Student: A helical glutamate, with hydrophobic side chains close by, marks this site on the FAD assembly factor SdhE from Gammaproteobacteria. The binder is a nanobody.

Target: MTSISKIRWQCRRGMRELDELLSSYLENKYQETSDKEKIAFNELLELSDPELVKLLLTPYQSDVPLINEMVGKIKKTKL

Starting design: QVQLQESGGGLVQAGGSLRLSCAASGSTDSIRAMGWYRQAPGKEREFVAGINIFGSISYADSVKGRFTISRDNDTVYLQMNSLKPEDTAVYYCAASNFIMLRDERRYPYWGQGTQVTVSS

How do they meet?

Tutor: The verdicts on binding, like the structures they derive from, are computed rather than measured. Numbering is sequential along each chain, with no antibody scheme. That glutamate, E43, hydrogen-bonds to the backbone of the binder's I99 and M100 in CDR3. Around it, the target offers hydrophobic I39, L47, V64, L66 and I67, and acidic E46, E51 and D63. Each design is compared with the template, the best one so far.

Student: What does I to F at position 99 do? The isoleucine packs against the target's E43, L66 and I67.

Tutor: It ranks far worse, and no reliable pose emerges. A rigid ring is probably too bulky where the binder's backbone must approach E43.

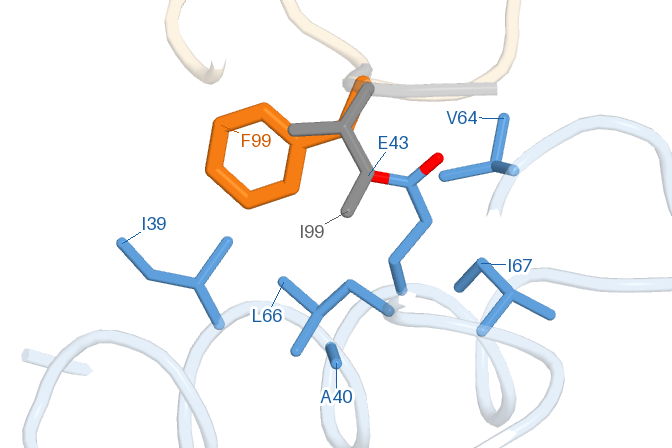
I to F at position 99, overlaid on the template pose near target E43, L66 and I67, with the old side chain gray, the new orange and target residues blue. Only one of the repeated predictions is pictured each time, with dashes for its possible hydrogen bonds; the description keeps to bonds found in a majority of the models.

Student: And M to K at position 100? The methionine lies against target E43, L47 and I67.

Tutor: That is predicted to be neutral, and the template stays. The nanobody docks differently, however, with K100 only grazing target E46, so this doesn't show that lysine fits the methionine's place.

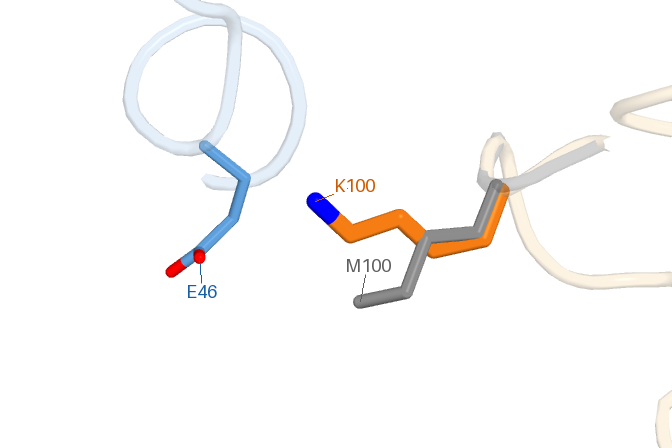
M to K at position 100 near target E46, with the old binder overlaid on the new pose.

Student: Suppose M to R at position 100 comes with F to K at position 54, where the CDR2 phenylalanine touches target K36 and L66.

Tutor: The pair is predicted to be strongly deleterious, leaving no credible pose. Both mutations put charge against hydrophobic surface, and K54 might also repel K36, but their effects can't be separated.

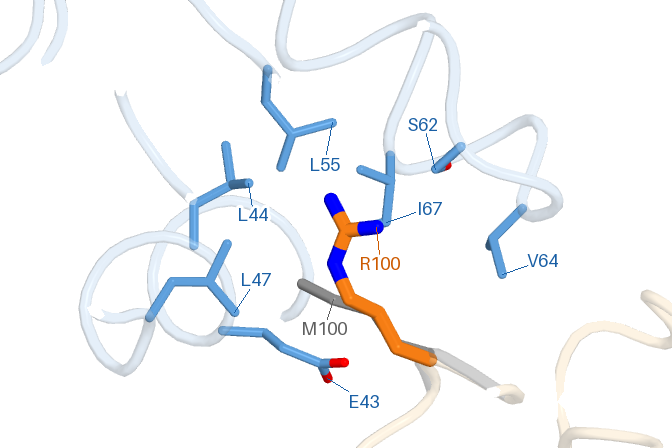
M to R at position 100, overlaid on the template pose near target E43, L47 and I67.

Student: What about S to T at position 56, which only brushes target V64 and P65, with I to L at position 99, beside E43?

Tutor: This design ranks better and becomes the template. T56 packs on V64, perhaps through its added methyl, while L99 keeps the backbone bond to E43 but leaves L66 and I67. The binder's F98 gains target L47 and M100 gains V64, although S58 loses D63 and L101 loses V64. The loops seem to resettle, and neither mutation can take sole credit.

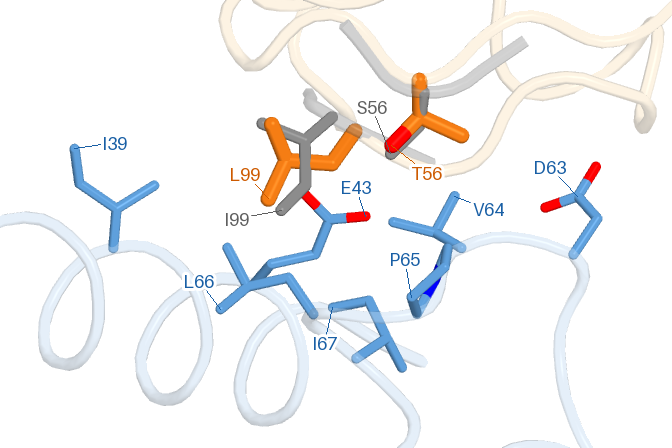
I to L at position 99 and S to T at position 56, with target E43, V64, L66 and I67.

Student: Then take F to I at position 98, whose ring covers target E43, E46 and L47, with L to I at position 99, which bonds to E43.

Tutor: The prediction is far worse, with no dependable pose. Isoleucine served at 99 in the starting design, so I suspect the loss of the broad ring at 98, though that isn't tested alone.

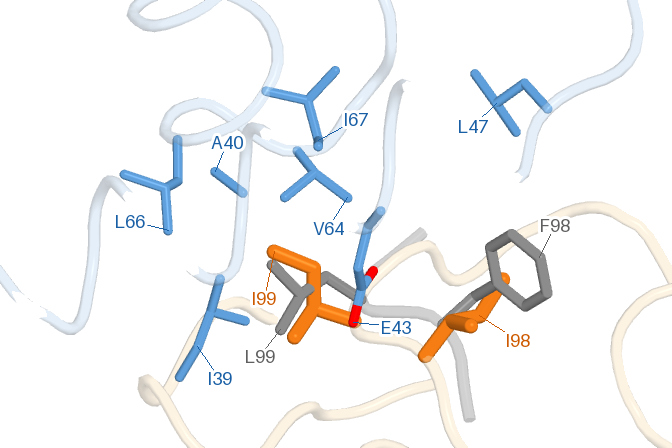
L to I at position 99 and F to I at position 98, with target E43, L47 and L66.

Student: How does M to K at position 100 fare in this template, where methionine touches target E43, L47, V64 and I67?

Tutor: Here it is predicted to be highly deleterious, and no convincing pose appears. Both lysine results suggest that a charge fits this hydrophobic patch poorly: the earlier design found another pose, and this one doesn't.

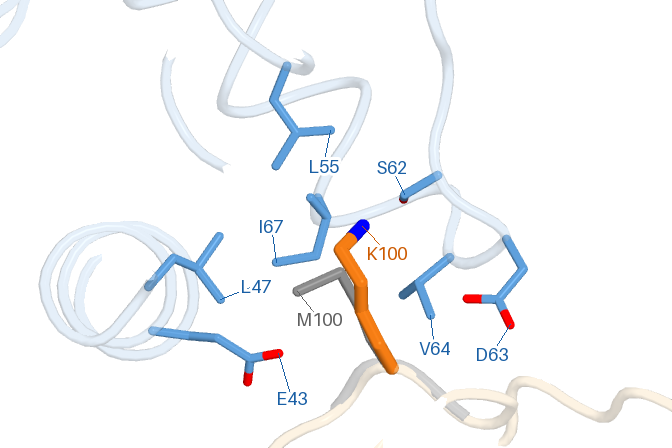
M to K at position 100, overlaid on the template pose near target L47, V64 and I67.

Student: And L to N at position 99 with M to R at position 100? Both old residues bond to target E43 through their backbone.

Tutor: Together they rank much worse, without a trustworthy pose. Arginine might seem a natural partner for glutamate, but the existing bonds are to backbone, and the nonpolar side chains probably help hold that backbone in place.

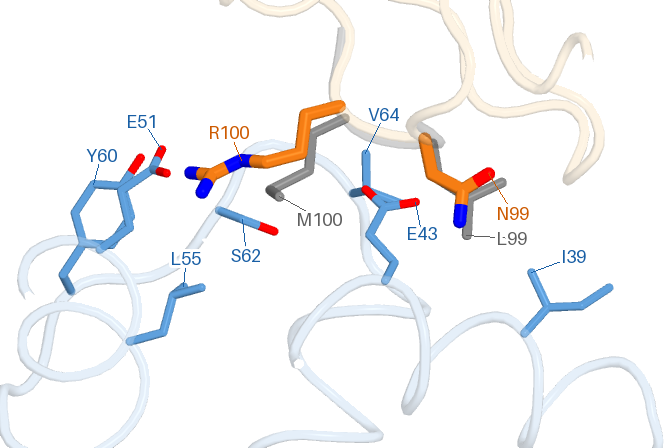
M to R at position 100 and L to N at position 99, overlaid on the template pose near target I39, E43 and V64.

Student: What of L to W at position 99, where leucine rests on target E43?

Tutor: A large drop is predicted, and the docking is unresolved. As with phenylalanine, the likely problem is bulk, since tryptophan is amply hydrophobic.

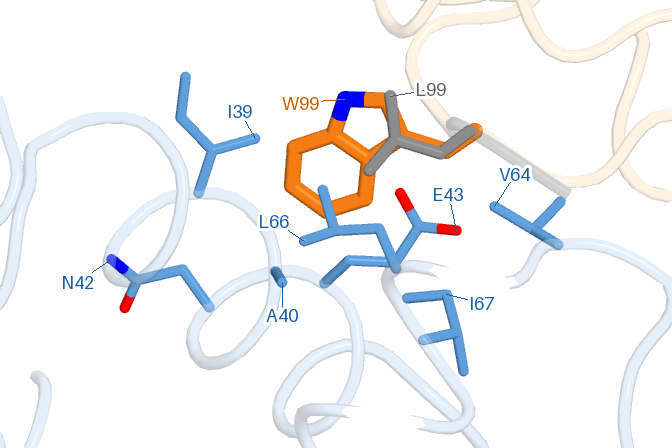
L to W at position 99, overlaid on the template pose near target I39, A40 and E43.

Student: Consider T to Y at position 56, which touches target V64, with L to M at position 101, which skims D63 and V64.

Tutor: The combination is predicted to be beneficial and is carried forward. Y56 spreads across V64, P65 and L66, while M101 packs on D63 and makes a backbone hydrogen bond to it. The binder's L99 also reaches target A40. A flat ring plausibly suits that hydrophobic stretch, but either mutation could supply the gain.

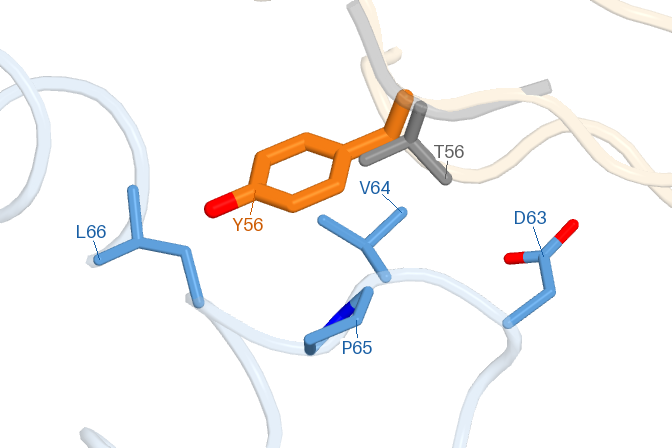
T to Y at position 56, with target D63, V64, P65 and L66.

Student: What happens with Y to V at position 56, on that same stretch, and R to F at position 106, which forms a salt bridge with target E51?

Tutor: It ranks far worse and yields no reliable pose. Small residues were tolerated at 56 before, so losing the salt bridge may matter, along with the reduced packing.

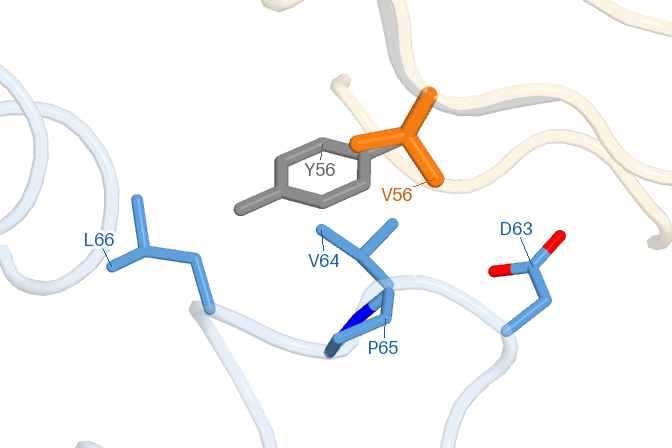
Y to V at position 56, overlaid on the template pose near target V64, P65 and L66.

Student: And P to V at position 108? That CDR3 proline has no steady contact with the target.

Tutor: The design ranks better, making it the new template. Valine has no steady contact either, but the binder's R105 regains its starting salt bridge with target E51, while F98 loses L47. Replacing proline may free the loop to adjust, though the contacts don't establish why it helps.

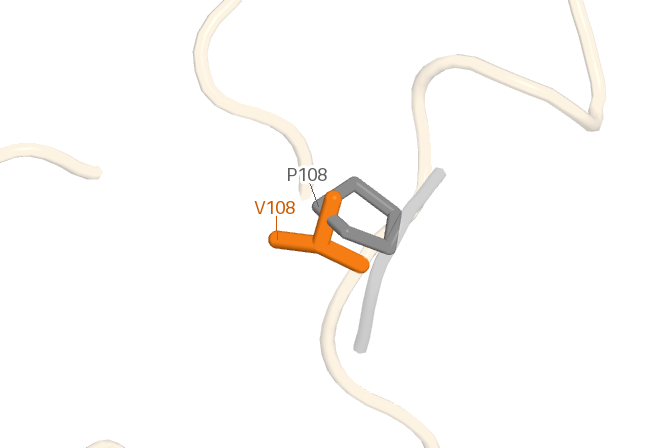
P to V at position 108, with no target residue close enough to be drawn.

Student: How about R to Y at position 32, in CDR1 and just grazing target I39, with Y to F at position 56, over V64, P65 and L66?

Tutor: These are predicted to be very deleterious. The pose changes, with Y32 on target I39 and E43, and F56 over at L47, E51 and L55. With both mutations present, we can't conclude that the tyrosine hydroxyl at 56 is essential.

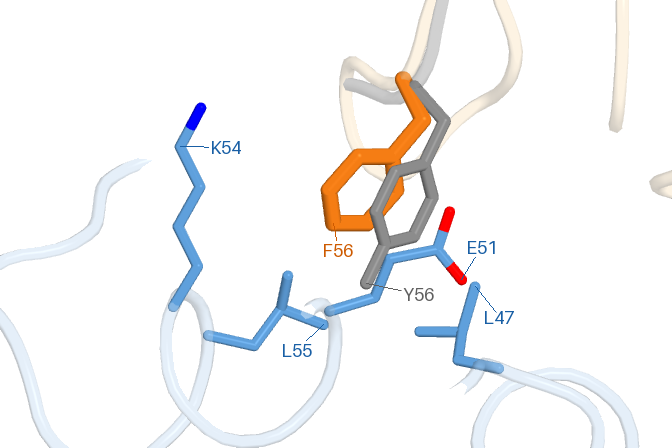
Y to F at position 56 near target L47, E51 and L55, with the old binder overlaid on the new pose.

Student: What does N to W at position 52 give? This CDR2 asparagine hardly reaches target V64.

Tutor: A far worse ranking, and no credible docking. Light contact needn't mean spare room: tryptophan may crowd the target or distort CDR2.

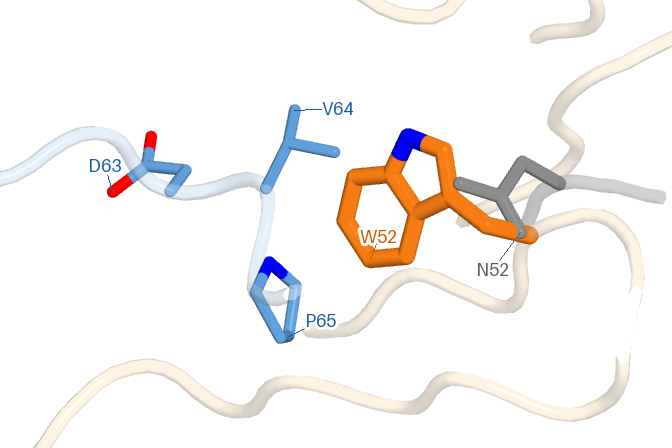
N to W at position 52, with target D63, V64 and P65.

Student: Take F to H at position 54, now against target K36, I39 and L66, with L to Y at position 99, against A40 and E43.

Tutor: That pair also ranks far worse, with the pose left uncertain. Tyrosine fits the pattern of aromatics faring poorly at 99, and the more polar histidine may weaken packing at 54.

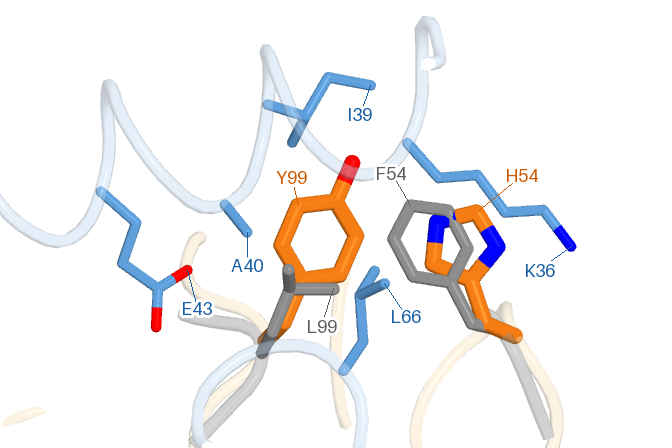
L to Y at position 99 and F to H at position 54, overlaid on the template pose near target K36, E43 and L66.

Student: And F to N at position 98, which lies on target E43 and E46, with L to R at position 99, on A40 and E43?

Tutor: They are predicted to be severely deleterious, and no pose holds up. Although these glutamates are charged, the binder probably benefits from nonpolar packing along their carbon chains, which both mutations reduce.

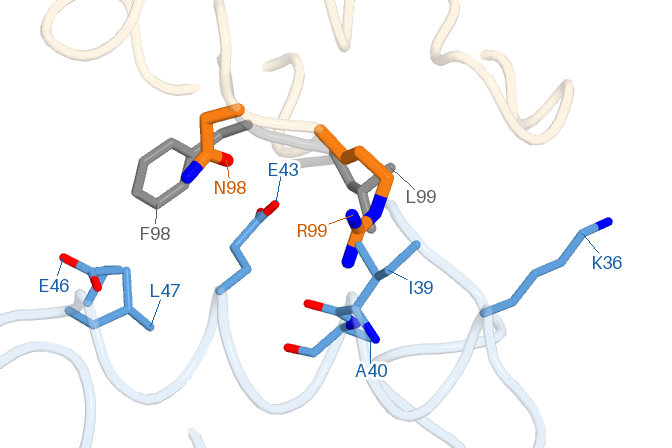
L to R at position 99 and F to N at position 98, overlaid on the template pose near target A40, E43 and E46.

Student: What about S to Y at position 58, again touching target D63, with D to Y at position 103, whose negative charge sits near target E51?

Tutor: The ranking is essentially unchanged, so the template stands. Y58 packs on D63, and Y103 on L47 and E51. The binder's R32 gains a salt bridge with E43, and F98 recovers L47. Removing a repulsion and adding contacts sounds helpful, and the contacts don't explain why no gain follows.

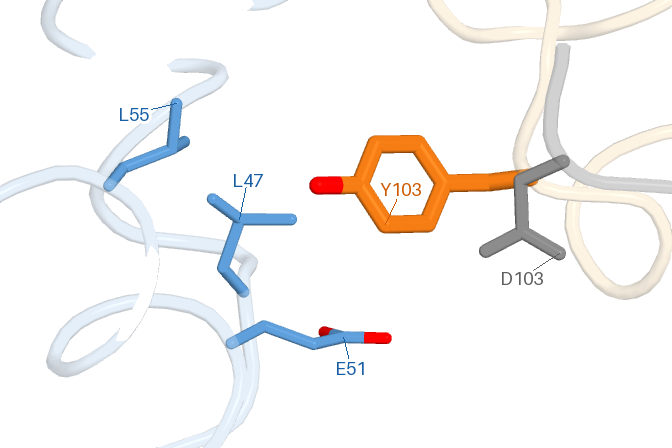
D to Y at position 103, with target L47, E51 and L55.

Student: Suppose we pair F to N at position 54, on target K36, I39 and L66, with S to R at position 58, next to D63.

Tutor: The design ranks much worse and lacks a dependable pose. Arginine could in principle pair with D63, but any such benefit may be outweighed by losing the hydrophobic ring at 54.

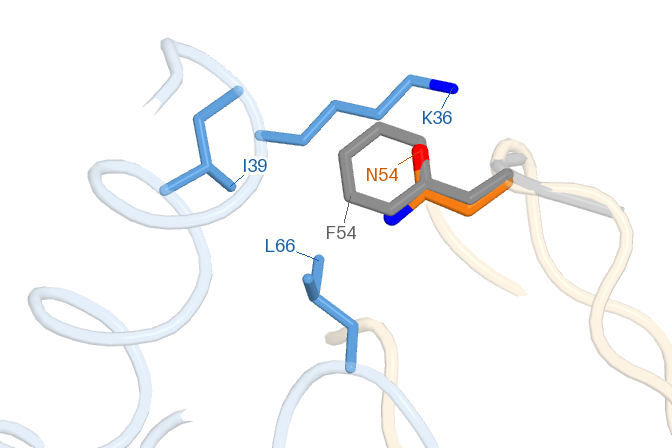
F to N at position 54, overlaid on the template pose near target K36, I39 and L66.

Student: And F to L at position 54, on that same patch, with R to Y at position 106, the partner of target E51?

Tutor: This is predicted to be strongly deleterious. L54 keeps K36 but loses I39 and L66, and Y106 trades the salt bridge for packing on L47. The binder's M100 stops packing on E43, although R32 pairs with that glutamate and F98 gains L47. Leucine's shorter reach and the lost charge pair are both plausible causes.

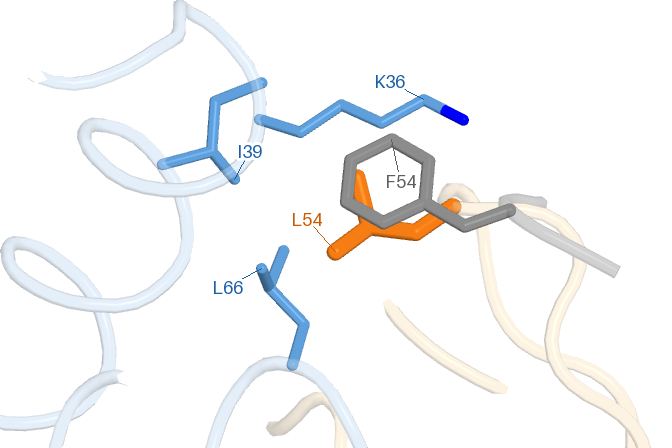
F to L at position 54, with target K36, I39 and L66.

Student: What of R to L at position 102, which packs on target D63, with D to S at position 103, near E51?

Tutor: It ranks far worse, with no reliable pose. Position 103 accepted tyrosine earlier, so suspicion falls on removing a positive charge beside D63, though serine could also unsettle the loop.

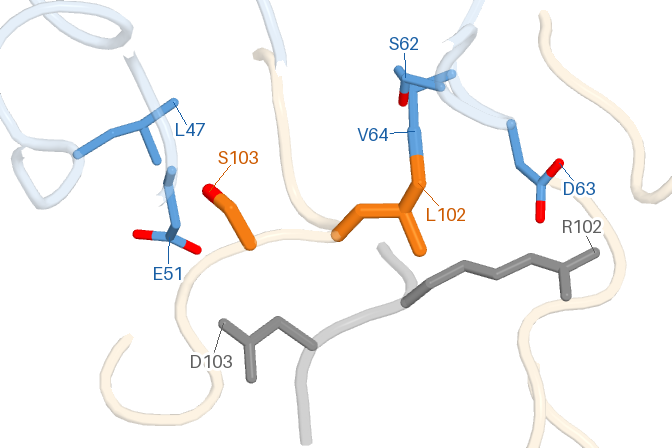
R to L at position 102 and D to S at position 103, overlaid on the template pose near target E51 and D63.

Student: Which design comes out best overall?

Tutor: The one carrying Y56, L99, M101 and V108. It ranks far better than the start, and its predicted interface is moderately confident.

Final design: QVQLQESGGGLVQAGGSLRLSCAASGSTDSIRAMGWYRQAPGKEREFVAGINIFGYISYADSVKGRFTISRDNDTVYLQMNSLKPEDTAVYYCAASNFLMMRDERRYVYWGQGTQVTVSS

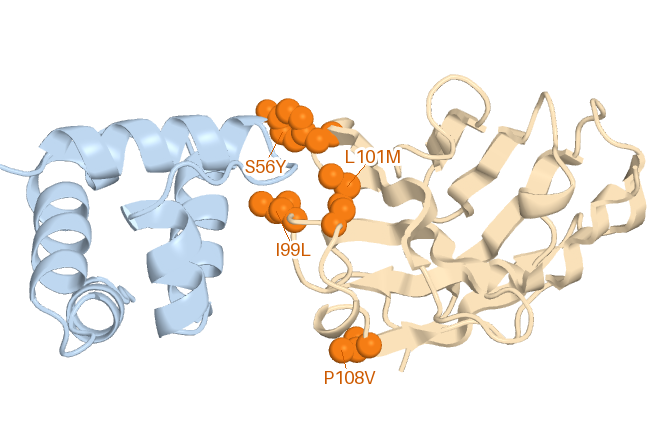
The final complex, with the target pale blue, the binder pale orange and side chains that differ from the start as orange spheres.

Student: So what does this target want from a binder?

Tutor: The predictions favor a CDR3 that presents the backbone of positions 99 and 100 to target E43, flanked by nonpolar side chains. That means phenylalanine at 98 over E43 and E46, leucine or isoleucine at 99, and methionine at 100 against L47, V64 and I67. In CDR2, they favor F54 on the target's K36, I39 and L66, and Y56 along V64, P65 and L66. At the acidic edge, the binder's M101 and R102 meet D63, while R105 and R106 pair with E51. Away from the contacts, valine is preferred to proline at 108.

They disfavor aromatics at 99, charge at 100 and tryptophan at 52. Designs replacing F54, F98, R102 or R106 also rank far worse, but always with a second mutation, so the case for keeping each is less direct.